The target, the lysozyme inhibitor LprI-like N-terminal domain-containing protein from Sphingomonadaceae, presents helices, strands and loops on which greasy side chains lie beside charged ones. How can an 84-residue minibinder cover the first without stranding the second? All structures and binding effects here come from computation, not experiment.

Target sequence: MRNIAVIGGLAATILAFSGAPRLTATSDAAGLPQARNASCDDPKTAFDNVYCERKVYMQADTDLNAAYKKLRTLLKVADRATLLQSQRTWIRQRDSRCGLTEGDSIKINLVCAKDMTIERTNWLNDRSRECTSSGCRSSKLDE

Starting binder: QKKPPASTVKKGEKNAKLLKEEVKKTKLPKKVRKELNKAAESLKAAAKEPISEQGEAQFFIKLLLKNKKANKILDDSYDKVQKQ

Computed backbone of the complex, before any changes:
Amino acid sequence: MRNIAVIGGLAATILAFSGAPRLTATSDAAGLPQARNASCDDPKTAFDNVYCERKVYMQADTDLNAAYKKLRTLLKVADRATLLQSQRTWIRQRDSRCGLTEGDSIKINLVCAKDMTIERTNWLNDRSRECTSSGCRSSKLDE
Amino acid sequence: QKKPPASTVKKGEKNAKLLKEEVKKTKLPKKVRKELNKAAESLKAAAKEPISEQGEAQFFIKLLLKNKKANKILDDSYDKVQKQ
């Protein structure tokens, strides 16, 4: 990972264990992941790139939403409101930085959006770890 | 610029054709149908471009990312082409 240090090797480890539906050793031995077909390890066409990056982004967005929900459950009511506003502002920033309007279609740069989404997920997880150790830090929730 | 092999271009044309066929057979909101057809044409055109110019391939229509039927159509049409 050449990304920001906060994204480190843990993201790769999570992908290696790719979800509960693949918990059985036979699934791992069979090598039947839809997101990990040979085209995604060595993309040859624009279809390969869009297909693969779309699925990676969609997983990152799913992980973001899970991290947000987890942090929300740890927060008092007033802090939940702050977090919600912060998250909405962040979503607008992702759309602005990664978005492109082309005609009447709104497009998003999948790599840009994925990178921002992973970084925000790490930030949400950091806030959750604070809540379960030294205590939630309300003043950080509007970042 | 190095152009893609003819077999790669034909895979892109086949994928676009299969995607459009699935769109015809599936009940979709009008705007989603329009965007899927646009995606099929954009990806078909991108399949003809050199790998080094695939910046457009990273941009994807945002409306489609949250539509479960649209994502299934995209996955199924792509998977059919890969299984040849």

Every mutation is made in the binder and judged against the reference, the best design so far.

## Variant 1

Problem: True or false: E35D+I51V+L74M changes predicted binding very little.

Solution: True. Binder Asp35 keeps the hydrogen bond to target Ser105, and Met74 replaces leucine against target Arg54. As the pose shifts, loop residue Val51 meets target Pro43, Lys44 and Thr45. These conservative mutations largely preserve the chemistry, and the reference stands.

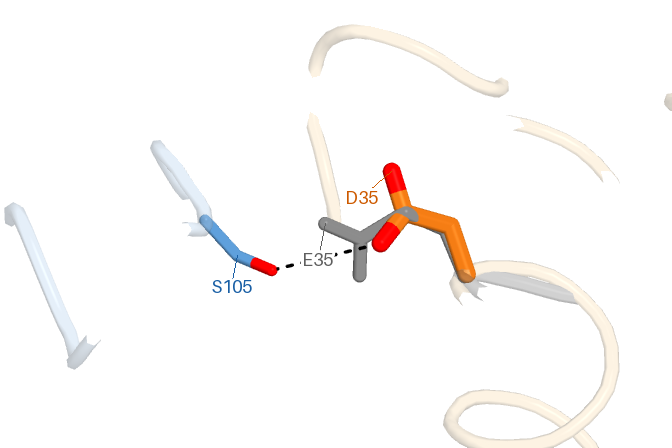
E35D near target Ser105, old binder overlaid on the new pose, with old side chain gray, new orange and target blue. Here and below, any dashes link polar atoms that lie close in one sampled model; the description keeps to bonds found in a majority of the models.

## Variant 2

Problem: Is the effect of L74K on predicted affinity positive, negative or null?

Solution: Strongly negative, with no reliable pose. Leu74, in binder helix 5, rests against target Arg54. Lysine probably brings a repelling charge where leucine and methionine offer neutral packing.

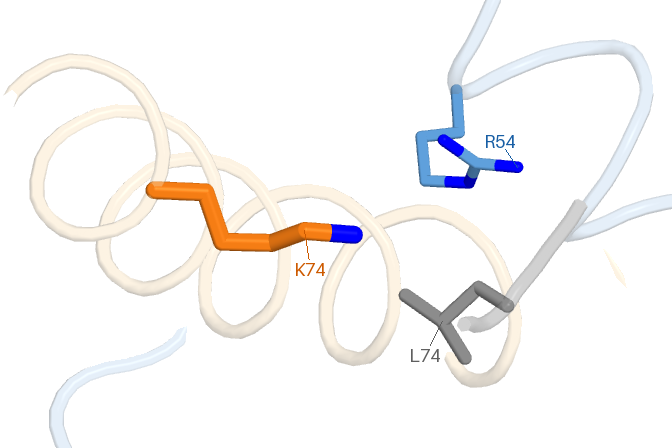
L74K near target Arg54, overlaid on the earlier pose.

## Variant 3

Problem: What binding outcome is expected for K34E+L65E+D79L?

Solution: Likely much impaired, and the model cannot place the binder confidently. In the reference, Lys34 pairs with target Asp104, Leu65 nestles among target Arg54, Tyr57, Met58 and Leu110, and Asp79 grazes target Tyr51. Charge reversal at 34 or charge burial at 65 could each be responsible.

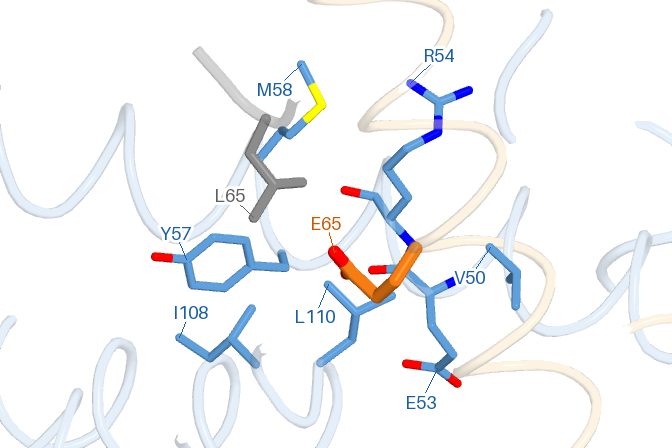
L65E near target Arg54, Tyr57, Met58 and Leu110, overlaid on the earlier pose.

## Variant 4

Problem: Classify K38T+A57W+Q82N as affinity-enhancing, affinity-reducing or neutral.

Solution: Neutral, by prediction. In a shifted pose, Thr38 loses lysine's bonds to target Asp104 and Ser105, and Asn82 loses glutamine's hydrogen bond to target Ser39. Trp57 gains packing on target Ala46, perhaps compensating. The reference stays.

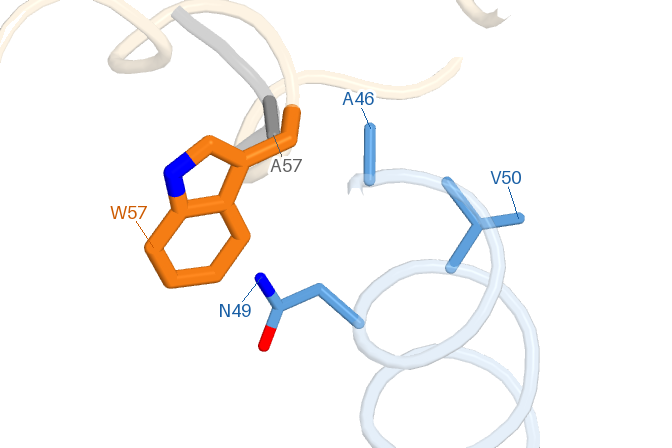
A57W near target Ala46, Asn49 and Val50.

## Variant 5

Problem: Is N15L+K44L+Q54L predicted to bind more strongly?

Solution: No, it appears comparable. Binder Leu15 lies on target Phe47 as asparagine did, Leu44 makes no lasting contact, and Leu54 settles on target Ala46 and Asn49. The pose shifts and binder Phe60 leaves target Val50, so gains may offset losses. None is kept.

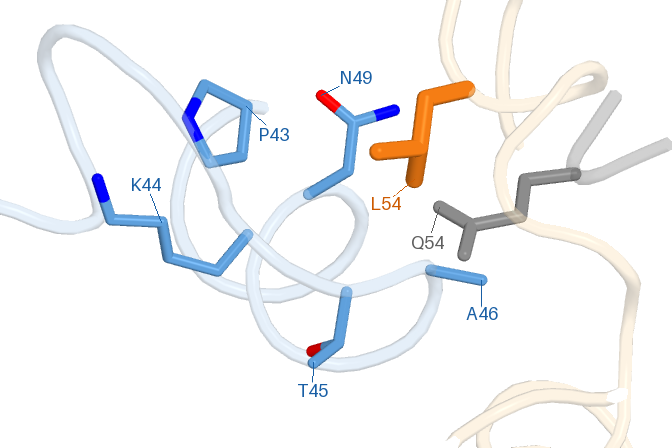
Q54L near target Ala46 and Asn49, old binder overlaid on the new pose.

## Variant 6

Problem: Is N15Q+Q58L+Q82N an upgrade?

Solution: Yes, a predicted upgrade. Leu58, in binder helix 3, keeps the backbone hydrogen bond to target Leu110 and trades packing on target Val111 for Asn49, Val50 and Glu53 as the pose shifts. Gln15 stays on target Phe47, while Asn82 releases target Ser39. Leucine plausibly suits this partly greasy surface, but its contribution is not isolated. All three enter the reference.

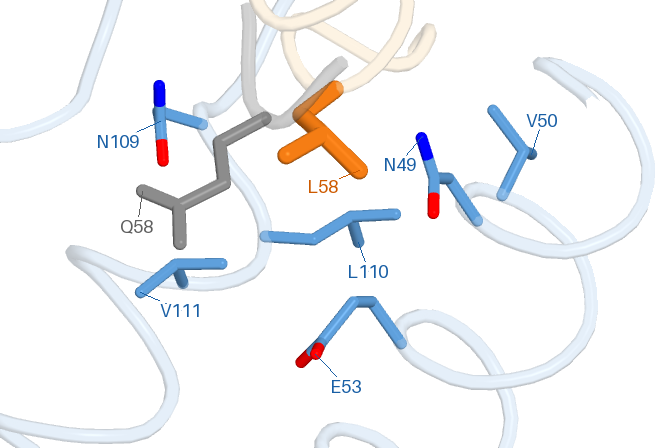
Q58L near target Asn49, Val50, Glu53, Leu110 and Val111.

## Variant 7

Problem: True or false: F60I changes predicted binding very little.

Solution: False; it deteriorates sharply. On the binder's strand, Ile60 retains the backbone bond to target Ile108 and packing on Arg54 and Leu110, but no longer reaches Val50. The broad aromatic ring probably fills this space better than a smaller, branched chain.

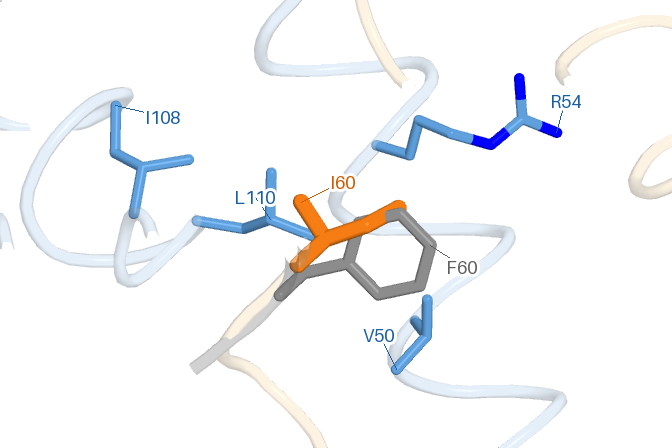
F60I near target Val50, Arg54, Ile108 and Leu110.

## Variant 8

Problem: Is the modelled effect of A16Q+A47R+D75V on affinity positive, negative or null?

Solution: Strongly negative. Val75 touches target Tyr51 but forfeits aspartate's salt bridges to target Arg54 and Lys55. Binder Arg47 puts bulk and charge where alanine met target Phe47, while position 16 stays off the interface. Either the lost bridges or crowding could explain the drop.

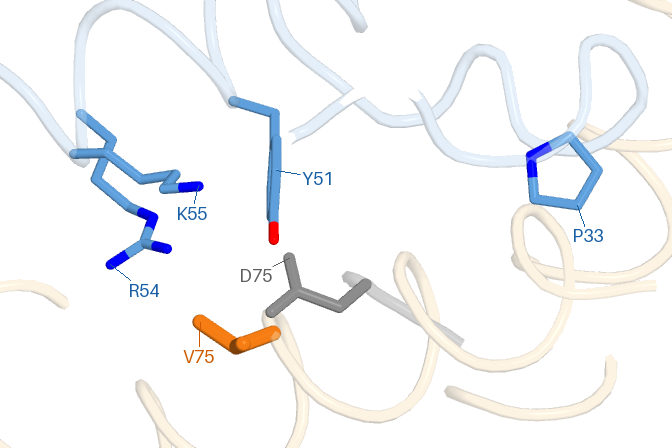
D75V near target Tyr51, Arg54 and Lys55.

## Variant 9

Problem: Report the expected binding outcome of K66M.

Solution: Likely impaired. Neither side chain at this helix 4 position holds a target contact. Binder Glu35 slips off target Ser105, but the contacts offer no clear explanation.

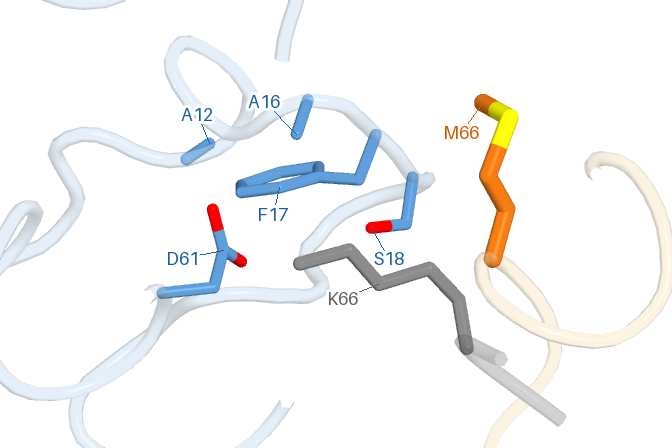
K66M with target Ala12, Ala16, Phe17, Ser18 and Asp61.

## Variant 10

Problem: Would you classify I51P+Q54N+K62L as enhancing, reducing or neutral?

Solution: It is predicted to be affinity-reducing. Pro51 loses isoleucine's contact with target Pro43, and the shorter Asn54 lets go of target Ala46 and Asn49. Leu62 keeps the backbone bond to target Ile106 but cannot form lysine's salt bridge to Asp95. Any of these losses may matter.

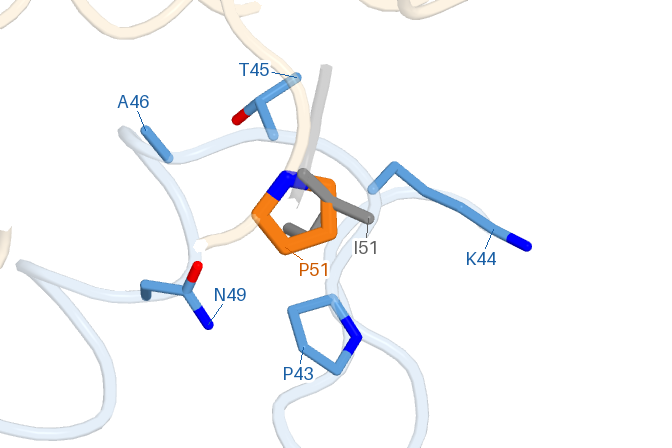
I51P near target Pro43, Lys44 and Thr45, old binder overlaid on the new pose.

## Variant 11

Problem: Is T8I+N71V+L74R predicted to bind more strongly?

Solution: No, far more weakly, and no trustworthy pose emerges. In the reference, Thr8 touches target Thr45, while Asn71 hydrogen-bonds to target Arg54 and Leu74 leans on it. Valine cannot make that side-chain bond, and Arg74 repeats the positive charge of L74K, a plausible but unisolated cause.

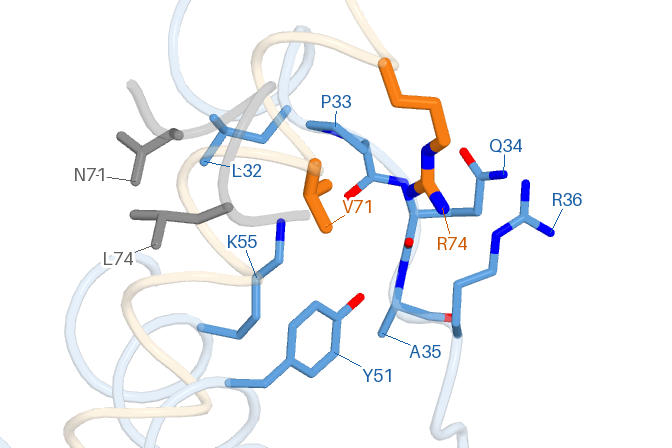
N71V+L74R near target Tyr51 and Lys55, overlaid on the earlier pose.

## Variant 12

Problem: Is Q15M an upgrade?

Solution: No, a predicted downgrade. Both side chains pack from binder helix 1 onto target Phe47. However, the pose shifts, binder Gln54 loses its bond to target Asn49, and binder Glu35 approaches the like-charged target Asp104. These indirect changes may outweigh a new salt bridge from binder Lys11 to target Asp48.

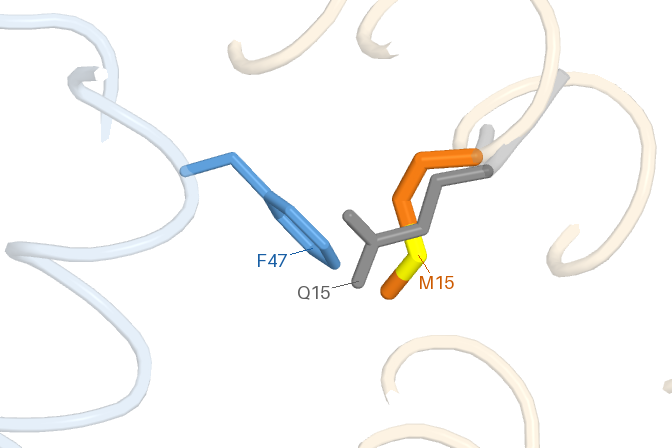
Q15M near target Phe47.

## Variant 13

Problem: True or false: Q15M+Q54Y+N71E leaves predicted binding nearly unchanged.

Solution: False; it deteriorates. Glu71 turns a hydrogen bond with target Arg54 into salt bridges with Arg54 and Lys55, but Tyr54 abandons target Ala46 and Asn49. Met15, still on target Phe47, is unfavorable alone, so the glutamate's own worth remains unknown.

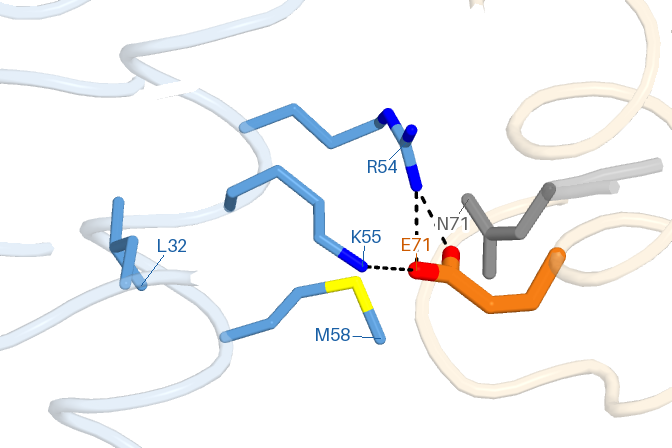
N71E near target Arg54, Lys55 and Met58.

## Variant 14

Problem: Is the computed effect of A46M+F60E+D79Y on affinity positive, negative or null?

Solution: Negative. Glu60 keeps the backbone bond to target Ile108 but loses phenylalanine's packing on Val50 and Arg54. Binder Met46 adds contact with target Val50, and Tyr79 bonds to the backbone of target Pro33. These gains may only partly replace the ring.

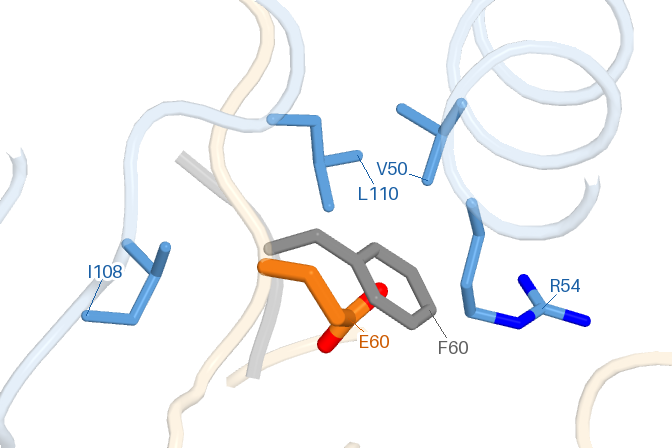
F60E near target Val50, Arg54, Ile108 and Leu110.

## Variant 15

Problem: What binding outcome is expected for A57V?

Solution: Likely impaired. Binder Ala57 skims target Ala46 and Val50; valine holds no contact, and binder Gln54 loses its bond to target Asn49. Branching near the backbone may disturb helix 3. Size alone seems insufficient, since variant 4 accommodates tryptophan.

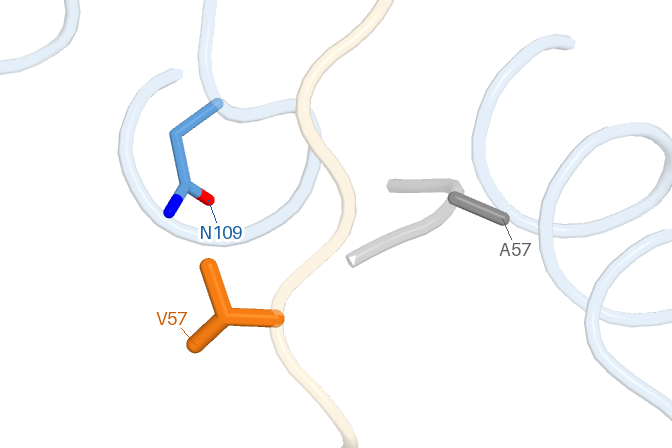
A57V near target Asn109, old binder overlaid on the new pose.

## Variant 16

Problem: Classify K44Q as affinity-enhancing, affinity-reducing or neutral.

Solution: Affinity-reducing, in the model. Neither residue at this helix 2 position engages the target. The pose shifts, and target Thr45 exchanges binder Thr8 and Ile51 for Lys11 and Gln15. Why that is unfavorable is unclear.

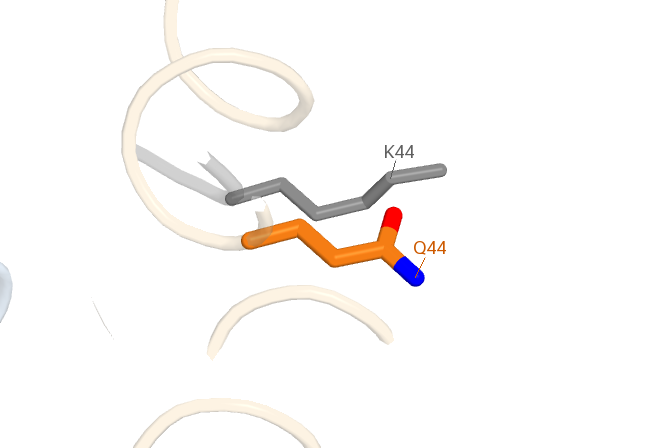
K44Q, with no target residue close enough to draw.

## Variant 17

Problem: Is E56Q predicted to bind more strongly?

Solution: No, it appears to bind more weakly. Position 56, in helix 3, has no stable target contact either way. Nearby binder Gln54 loses its bond to target Asn49, suggesting an indirect effect.

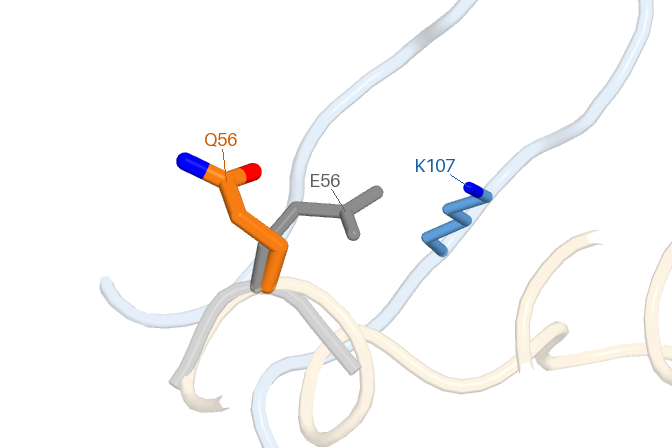
E56Q near target Lys107.

## Variant 18

Problem: Is I61P an upgrade?

Solution: Yes, a predicted upgrade, and the new reference. Binder Ile61 packs on target Lys107, whereas proline only brushes Ser105, Ile106 and Lys107. Binder Lys38 loses its bonds to target Asp104 and Ser105, while Lys11 and Gln15 gain bonds to target Asp48 and Thr45, respectively. Proline may stiffen the backbone between Phe60 and Lys62, which both bond to the target's strand.

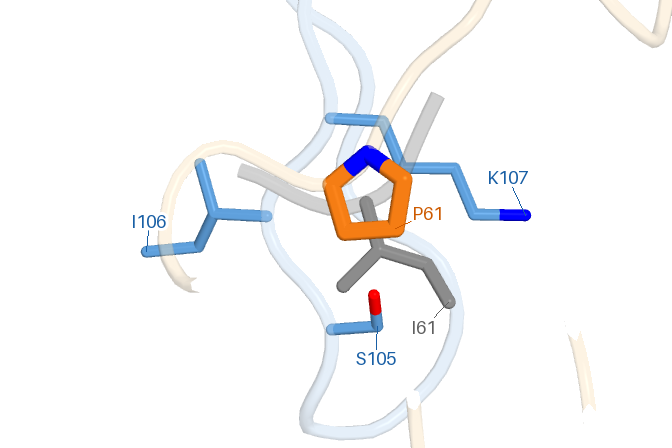
I61P near target Ser105, Ile106 and Lys107, old binder overlaid on the new pose.

## Variant 19

Problem: True or false: K14E+E49F+N82Q changes predicted binding very little.

Solution: False; it improves, and all three are kept. Binder Phe49, in a previously unengaged loop position, forms a backbone hydrogen bond with target Ala46. Position 14 stays off the interface, and restored Gln82 bonds to target Asp48, as Asn82 does in the reference. Binder Thr8 and Lys11 now pack on target Phe47. Better seating of the loop and helix 1 may help, but no mutation earns sole credit.

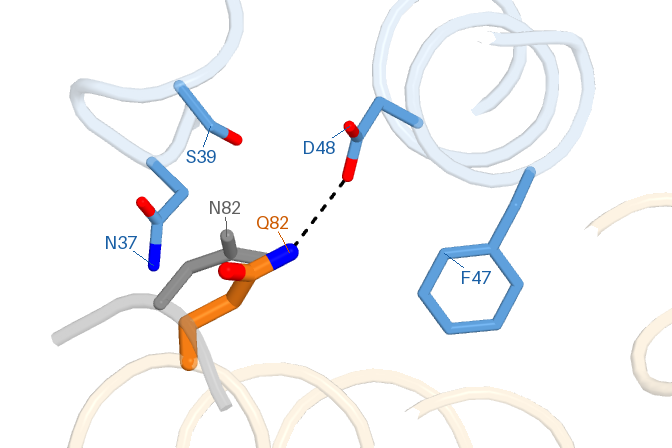
N82Q near target Asn37, Ser39, Phe47 and Asp48.

## What the target wants

Variant 19 is the overall best. It carries K14E+N15Q+E49F+Q58L+I61P and is predicted to bind far better than the start, with a confidently modelled interface.

Final binder: QKKPPASTVKKGEEQAKLLKEEVKKTKLPKKVRKELNKAAESLKAAAKFPISEQGEALFFPKLLLKNKKANKILDDSYDKVQKQ

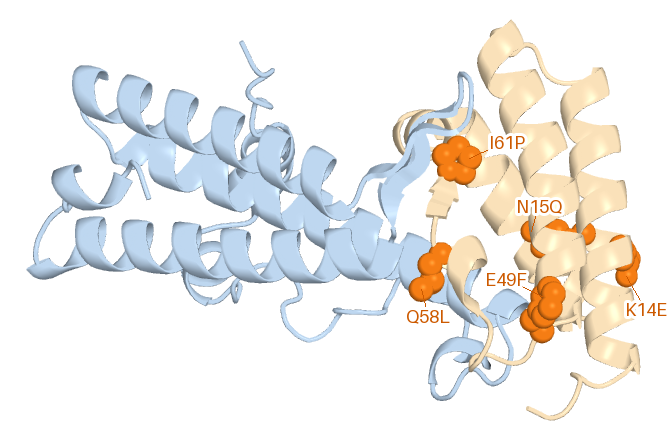
The final complex, target pale blue and binder pale orange, with side chains differing from the start as orange spheres.

The predictions favor backbone bonds from binder Leu58, Phe60 and Lys62 to target Leu110, Ile108 and Ile106, with an aromatic ring at 60 and proline at 61. They favor uncharged, greasy side chains at binder 65 and 74, beside target Arg54, and close packing around target Phe47, including glutamine rather than methionine at 15.

Around that core, the preferred designs match charges: binder Lys34 with target Asp104, Lys62 with target Asp95, and Asp75 with target Arg54 and Lys55. That evidence, like the case for Leu58 and Phe49, comes only from combined mutations.

Above all, the predictions disfavor positive charge at binder 74 and loss of the ring at 60. They also warn against assuming that peripheral residues are free to change, since K44Q, E56Q, A57V and K66M each weaken modelled binding.